The target is a single-stranded DNA-binding protein from Streptomycetaceae, a type of protein that coats exposed DNA during replication and repair. The site is a patch of β-strands and their neighboring loops, and the binder is a 78-residue minibinder.

Target sequence: MHDTRVTLVGHVATQIDFKETPSGPSARFRFAVTPRYFDRKSQAWADAPTSFYTVWAHRTLAVNLAGSVSVGEPLVVHGRLRVREGPPDAEGNRWFSADIDAITIGHDLSRGTAAFRRVVRTDTPLMATQKAAVV

Starting binder: QLSIKLIKAFVKFLKREGESIVELVKEMIKQGQPYELIDAIKEELKLSEETAKEIKKLFSNGEYEKGIEKINKLWKSN

Here is the predicted structure of the unmutated complex.
Amino acid sequence: MHDTRVTLVGHVATQIDFKETPSGPSARFRFAVTPRYFDRKSQAWADAPTSFYTVWAHRTLAVNLAGSVSVGEPLVVHGRLRVREGPPDAEGNRWFSADIDAITIGHDLSRGTAAFRRVVRTDTPLMATQKAAVV
Amino acid sequence: QLSIKLIKAFVKFLKREGESIVELVKEMIKQGQPYELIDAIKEELKLSEETAKEIKKLFSNGEYEKGIEKINKLWKSN
Repeated sequence: MHDTRVTLVGHVATQIDFKETPSGPSARFRFAVTPRYFDRKSQAWADAPTSFYTVWAHRTLAVNLAGSVSVGEPLVVHGRLRVREGPPDAEGNRWFSADIDAITIGHDLSRGTAAFRRVVRTDTPLMATQKAAVV
Repeated sequence: QLSIKLIKAFVKFLKREGESIVELVKEMIKQGQPYELIDAIKEELKLSEETAKEIKKLFSNGEYEKGIEKINKLWKSN
């Protein structure tokens, strides 16, 4: 197993594009990361250029993400990095895409607050069909 | 709130990628930064001062839906 795992801190740059697919719920959004560095000459923190990633989420994460997150919101994204390369165009230029297959996504509470809501799975009308009938 | 630099980066990115601007406009209205966004859009689309002022007036008058619609029309046509 040779996946590249990364943790990114940034902001949602587009609306969440949510779709039902044959393999289950899927969500995609663009994510902006602006690194900070300490500039020794000015003795001050500065911004590096903003990098944009494509973040993919599936199944339960996709559903919860689509109901929880909007453009501009500050997030922490942990997942697997894939770098895709397009074919050369007529001028020989290639595009590259940095894609993240998200494992976990959360709001960055260093930049704001968030209202947590526990996801509740509704069993049959009779609540105690499972051994873990917690009601 | 988003920094002015990040707002400009978003606008440039969304235009380059052919993405919609509408949801960013709505969010900037909620965060109280619609004018910074309008200035970034004006710069990216090279809109006239008159056009930018018209949009800002719609927002200052509370006519947000009309302002969003005007921005979206300009975004798609440029």

At the start, the binder's first helix lies across the target's H11, V12, A13, R30, A32 and F52, while its second helix reaches the target's loop residues Q15 and V71. Every structure and outcome here is a model's prediction, with nothing measured in a lab. Each design makes substitutions in the best design so far and is compared with it.

## Design 1: E23A

Binder E23, in the second helix, rests against target Q15. If the starting design acquires E23A, which way would binding move?

Prediction: Upward, most likely. A23 only grazes target Q15 and V71. Alanine favors helices and removes a charge that had no salt-bridge partner on the target, either of which may help. E23A is carried forward.

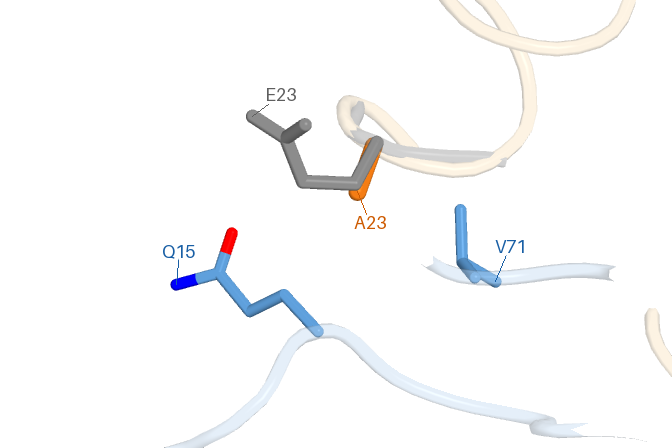
E23A near target Q15 and V71, with the old side chain in gray, the new one in orange and target residues in blue. In every panel, a dashed line is a polar contact in that particular model; the text goes by what most predictions agree on, which may be fewer bonds.

## Design 2: F10D

Binder F10, in the first helix, sits against target H11, V12, A13, A32 and F52. Will F10D let the binder engage the target more strongly?

Prediction: No, far less strongly. The model finds no convincing placement for the binder. Burying aspartate's charge against this largely nonpolar patch is probably too costly.

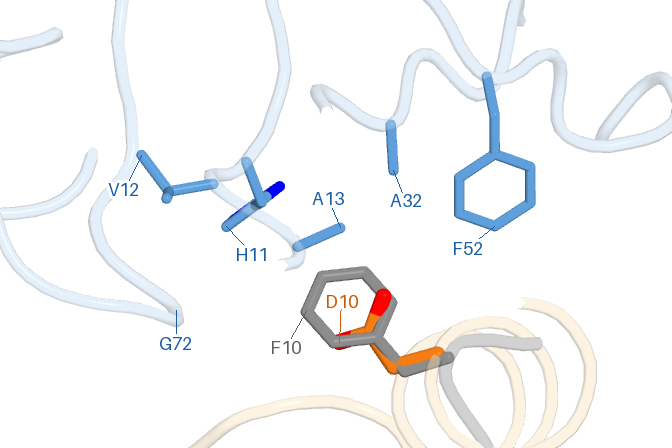
F10D laid onto the earlier design's pose, with target H11, V12, A13, A32 and F52.

## Design 3: A23N

Binder A23 lightly brushes target Q15 and V71. Is A23N positive, negative or null for affinity?

Prediction: Negative, most likely. N23 lies against target Q15 and hydrogen-bonds to it. That bond may gain little over bonding to water, and asparagine is a poorer helix former than alanine.

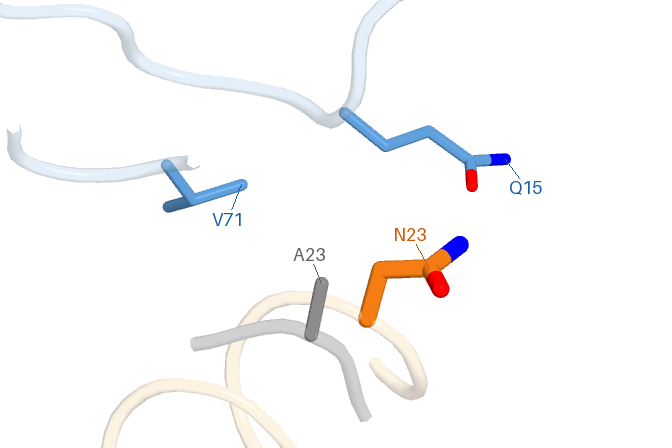
A23N beside target Q15 and V71.

## Design 4: L2F+K5E

Binder L2, in the opening loop, touches target H11 and G72, and K5, in the first helix, touches target D47. Is binding enhanced by L2F+K5E?

Prediction: No, diminished. F2 keeps both partners and binder A9 gains target T50, but E5 holds no lasting contact. Repulsion from the acidic D47 is plausible, though the two substitutions cannot be judged separately.

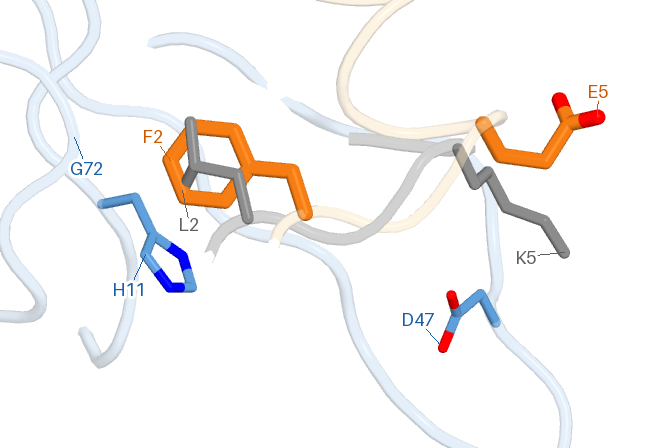
L2F+K5E with target H11, D47 and G72.

## Design 5: F10M

Binder F10 still covers the patch formed by target H11, V12, A13, A32 and F52. Which direction does binding move with F10M?

Prediction: Upward. M10 itself touches only target A13, but binder A9 now meets target T50 and binder L24 meets target V71. A flexible side chain that is still nonpolar may let both helices settle more comfortably. F10M is kept.

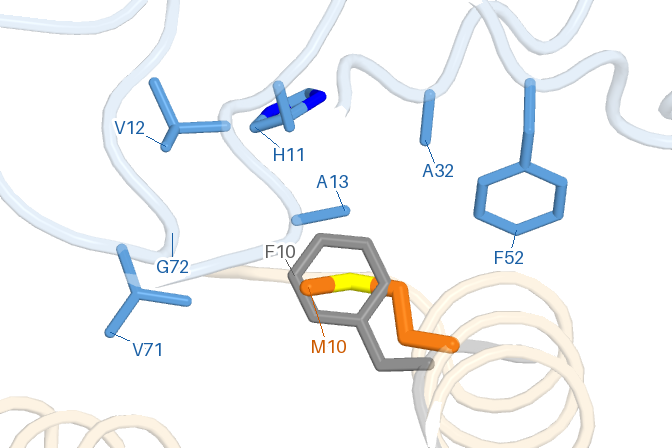
F10M among target H11, V12, A13, A32 and F52.

## Design 6: K30F

Binder K30, in the second helix, has no regular partner on the target. Suppose the best design so far acquires K30F: where would binding go?

Prediction: Downward, most likely. F30 finds no regular partner either, so the contacts do not explain the drop.

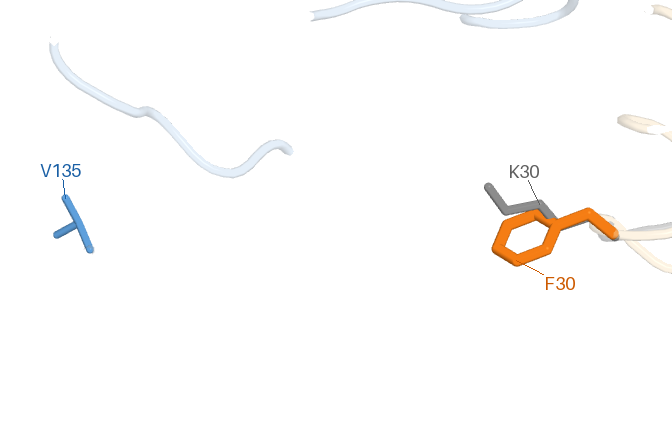
K30F with target V135.

## Design 7: K5H+A23H

Binder K5 leans on target D47, and A23 on target Q15 and V71. Will K5H+A23H give the binder a stronger hold?

Prediction: No, about the same. H5 keeps target D47 and hydrogen-bonds to target T50 and the A48 backbone. H23 hydrogen-bonds to target Q15 but leaves V71. The new bonds may only repay the cost of shedding water, or the substitutions may cancel. Neither is kept.

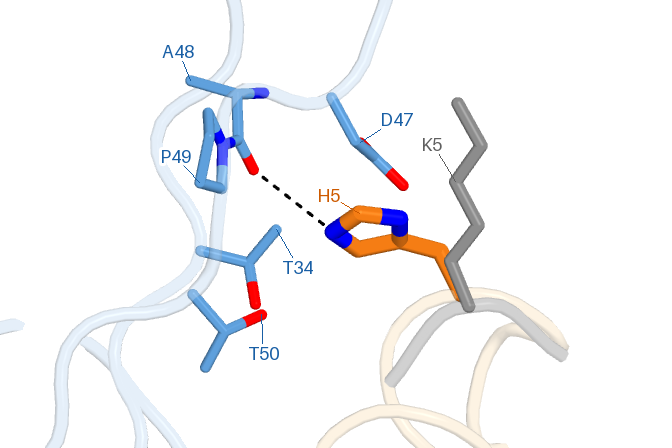
K5H near target D47, A48 and T50.

## Design 8: L14R

Binder L14, in the first helix, just reaches target A13 and T14. Would you rate L14R positive, negative or null for affinity?

Prediction: Strongly negative, most likely. No reliable bound arrangement emerges. A charged group may be hard to accommodate beside this uncharged loop, or it may disturb the binder's own packing.

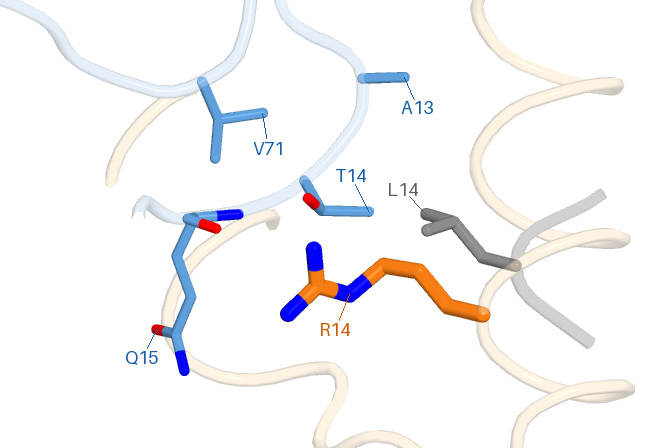
L14R near target A13, T14, Q15 and V71.

## Design 9: L6M

Binder L6, in the first helix, nestles against target H11. Does L6M enhance binding?

Prediction: No, it diminishes it. M6 shifts to target A32, while binder M10 picks up H11. Methionine is nonpolar too, so the loss suggests that leucine's branched shape fits better here.

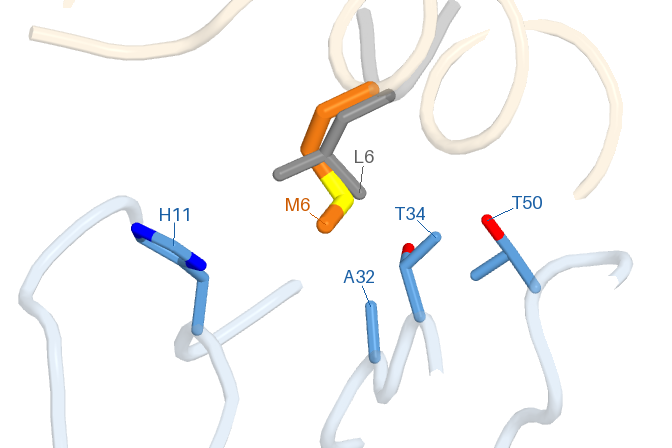
L6M with target H11, A32, T34 and T50.

## Design 10: A23V

Binder A23 sits against target Q15 and V71. Which way does binding move with A23V?

Prediction: Downward. V23 touches the same residues, so the contacts offer no explanation. Valine, like asparagine, suits a helix less well than alanine, which may matter more here than extra nonpolar surface.

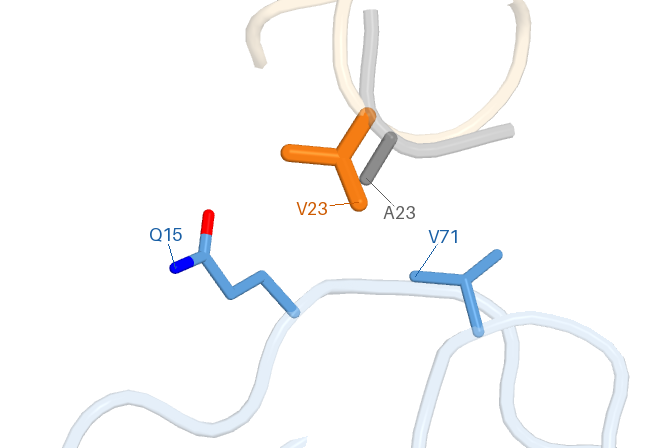
A23V beside target Q15 and V71.

## Design 11: L6F

Binder L6 has target H11 as its partner. If the best design so far takes on L6F, which direction would binding go?

Prediction: Sharply downward, most likely. The model can no longer place the binder with confidence. A rigid ring may be too bulky for the space that leucine fills.

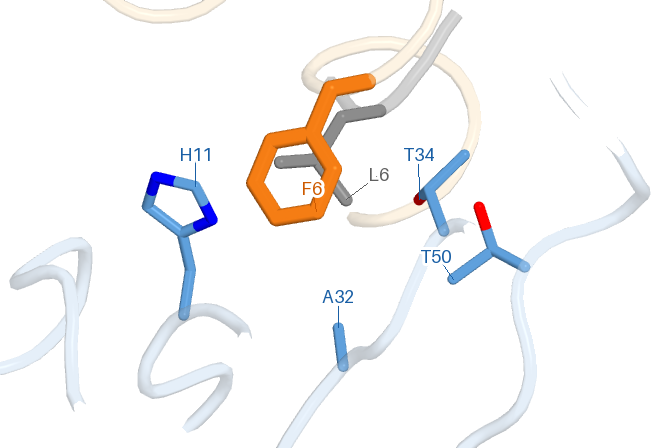
L6F near target H11, A32, T34 and T50.

## Design 12: L2I+E17Y

Binder L2 touches target H11, and E17, in the first helix, forms a salt bridge with target R30. Will L2I+E17Y let the binder engage more strongly?

Prediction: No, far less strongly. I2 touches target G72 instead of H11, and Y17 makes no persistent contact. Losing the salt bridge is a natural suspect, but the shift at position 2 could matter as much.

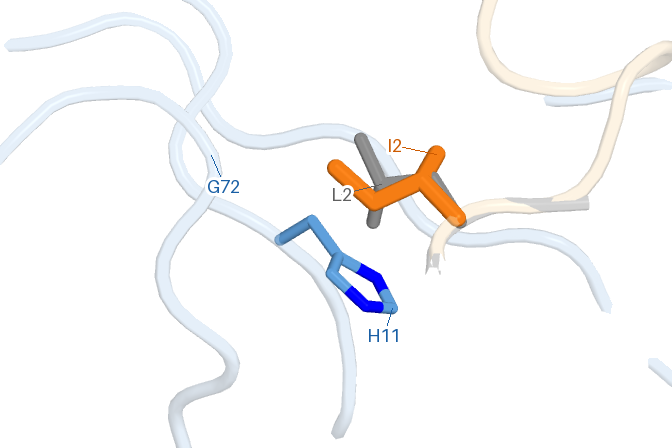
L2I with target H11 and G72.

## Design 13: L6Q

Binder L6 rests on target H11. Does L6Q count as positive, negative or null for affinity?

Prediction: Strongly negative, most likely. Q6 only skims target H11 and T34, while binder M10 comes into contact with H11. Together with the methionine and phenylalanine results, this suggests that position 6 needs both leucine's nonpolar character and its shape.

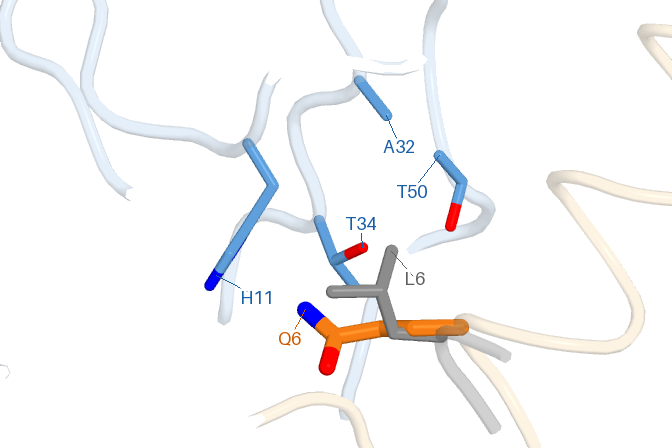
L6Q near target H11, A32, T34 and T50.

## Design 14: S3D+F13W

Binder S3, in the opening loop, has no consistent target contact, while F13, in the first helix, lies against target R30 and F52. Is binding enhanced by S3D+F13W?

Prediction: No, greatly diminished. The binder has no dependable modelled position. Tryptophan may crowd target R30 and F52, although a cost from the new aspartate cannot be excluded.

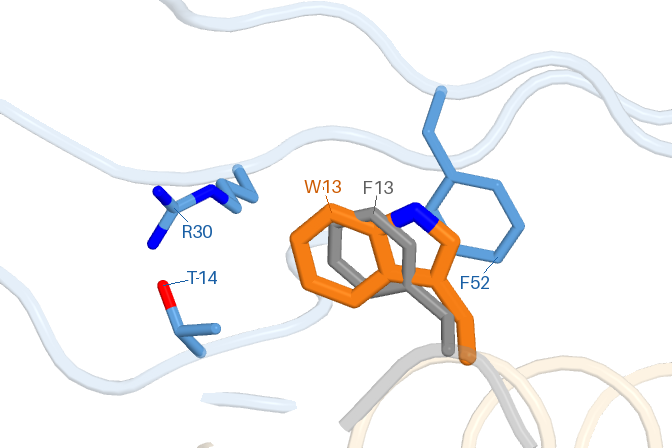
F13W near target T14, R30 and F52.

## Design 15: F13M

Binder F13 holds its ring against target R30 and F52. In which direction does F13M move binding?

Prediction: Upward. M13 keeps both partners and adds target A13, perhaps because a flexible chain follows this surface better than a ring. The gain comes even though binder L24 loses target V71 and binder R16 approaches the like-charged target R30. F13M is carried forward.

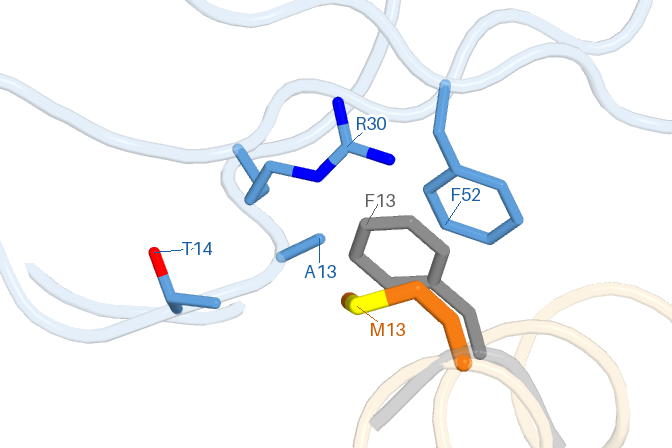
F13M with target A13, T14, R30 and F52.

## Design 16: Q1N+S20D

Binder Q1 and S20 are loop residues, neither in regular contact with the target. Were the best design so far to acquire Q1N+S20D, where would binding move?

Prediction: Probably nowhere; it stays flat. N1 remains clear of the target, D20 brushes target Q15, and binder L24 regains target V71. These polar swaps are probably too peripheral to matter, and they are dropped.

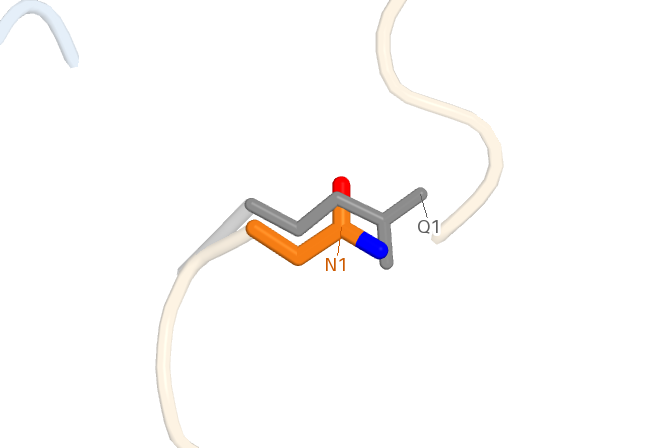
Q1N, with no target residue close enough to be drawn.

## Design 17: L2H

Binder L2 lies against target H11. Will L2H help the binder engage more strongly?

Prediction: No, much less strongly. H2 touches target H11 and G72, and binder K5 gains a hydrogen bond to the backbone of target D47. The contacts do not account for the loss, though a polar ring may be a poor replacement for leucine's nonpolar packing.

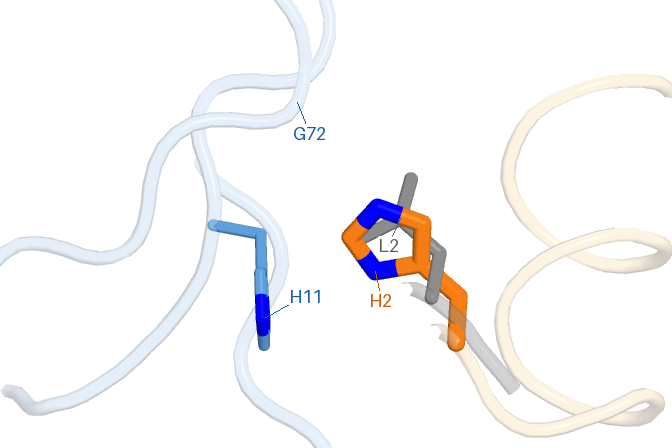
L2H beside target H11 and G72.

## Design 18: L14W+Q31F

Binder L14 grazes target A13 and T14, and Q31, in the second helix, has no lasting target contact. Is L14W+Q31F positive, negative or null for affinity?

Prediction: Positive, most likely. W14 hydrogen-bonds to the backbone of target A13, and F31 settles against target G72. Binder L2, M10 and M13 gain target G72, F52 and T14 respectively, while binder A9 loses target T50.

Tryptophan offers a hydrogen-bond donor without arginine's charge, and glycine leaves room for a ring to approach. Either could explain the gain, and both substitutions are kept.

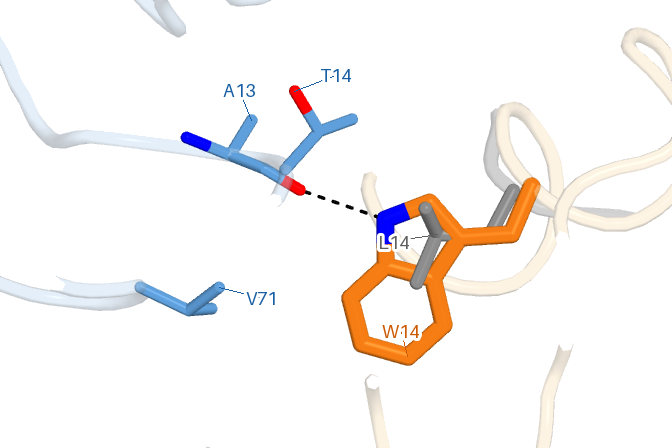
L14W near target A13, T14 and V71.

## Design 19: M10Q

Binder M10 touches target A13 and F52. Is binding enhanced by the M10Q variant?

Prediction: No, greatly diminished. The model cannot settle on a trustworthy complex. Glutamine is close to methionine in size, so polarity is the likely problem, as it was with aspartate.

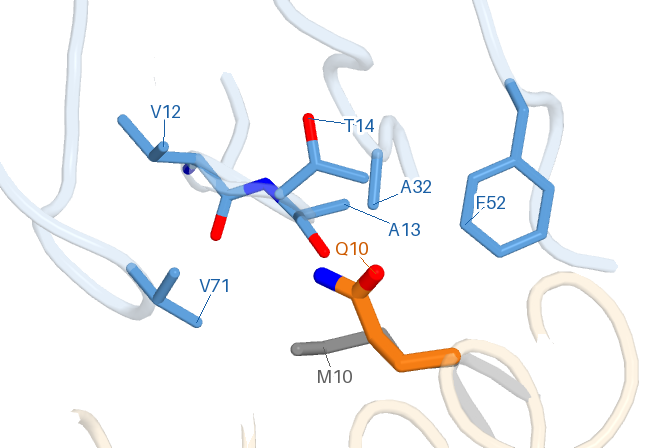
M10Q laid onto the earlier design's pose, with target V12, A13, A32 and F52.

## The resulting binder

Design 18 is the best overall, carrying F10M+F13M+L14W+E23A+Q31F. Its interface is modelled with confidence, and it is predicted to bind far better than the starting design.

Final binder: QLSIKLIKAMVKMWKREGESIVALVKEMIKFGQPYELIDAIKEELKLSEETAKEIKKLFSNGEYEKGIEKINKLWKSN

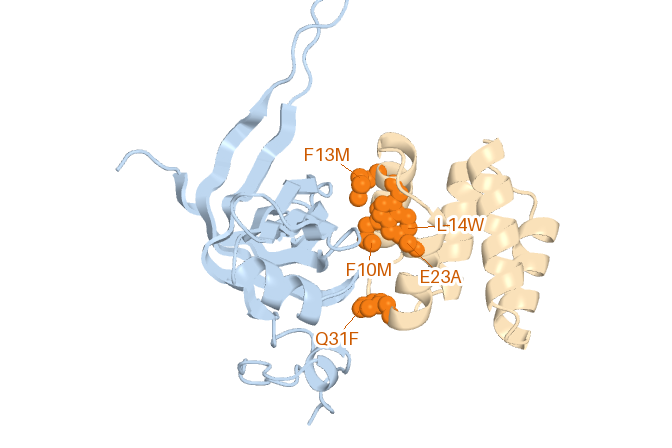
The final complex, with the target in pale blue, the binder in pale orange and the side chains that differ from the start as orange spheres.

## What this target wants

The predictions favor a nonpolar face on the binder's first helix. Methionine is preferred over phenylalanine at positions 10 and 13, next to target A13 and F52. Leucine does best at positions 2 and 6, against target H11, where every design that replaced it fared worse. Binder E17 supplies a salt bridge to target R30 and looks worth keeping, although it was never changed alone.

Along the target's loops, the predictions favor W14 and F31 as a pair, meeting the target's A13 backbone and G72. Alanine is the best single choice tried at binder position 23, beside target Q15. In the final model, binder L24 also touches target T14, and binder E27 hydrogen-bonds to the backbone of target V71.

They disfavor polar or charged side chains at position 10, glutamine or phenylalanine at 6, histidine at 2 and arginine at 14. Extra hydrogen bonds at the rim bring no dependable predicted gain, and a well-fitting nonpolar side chain appears to count for more than the number of residues it touches.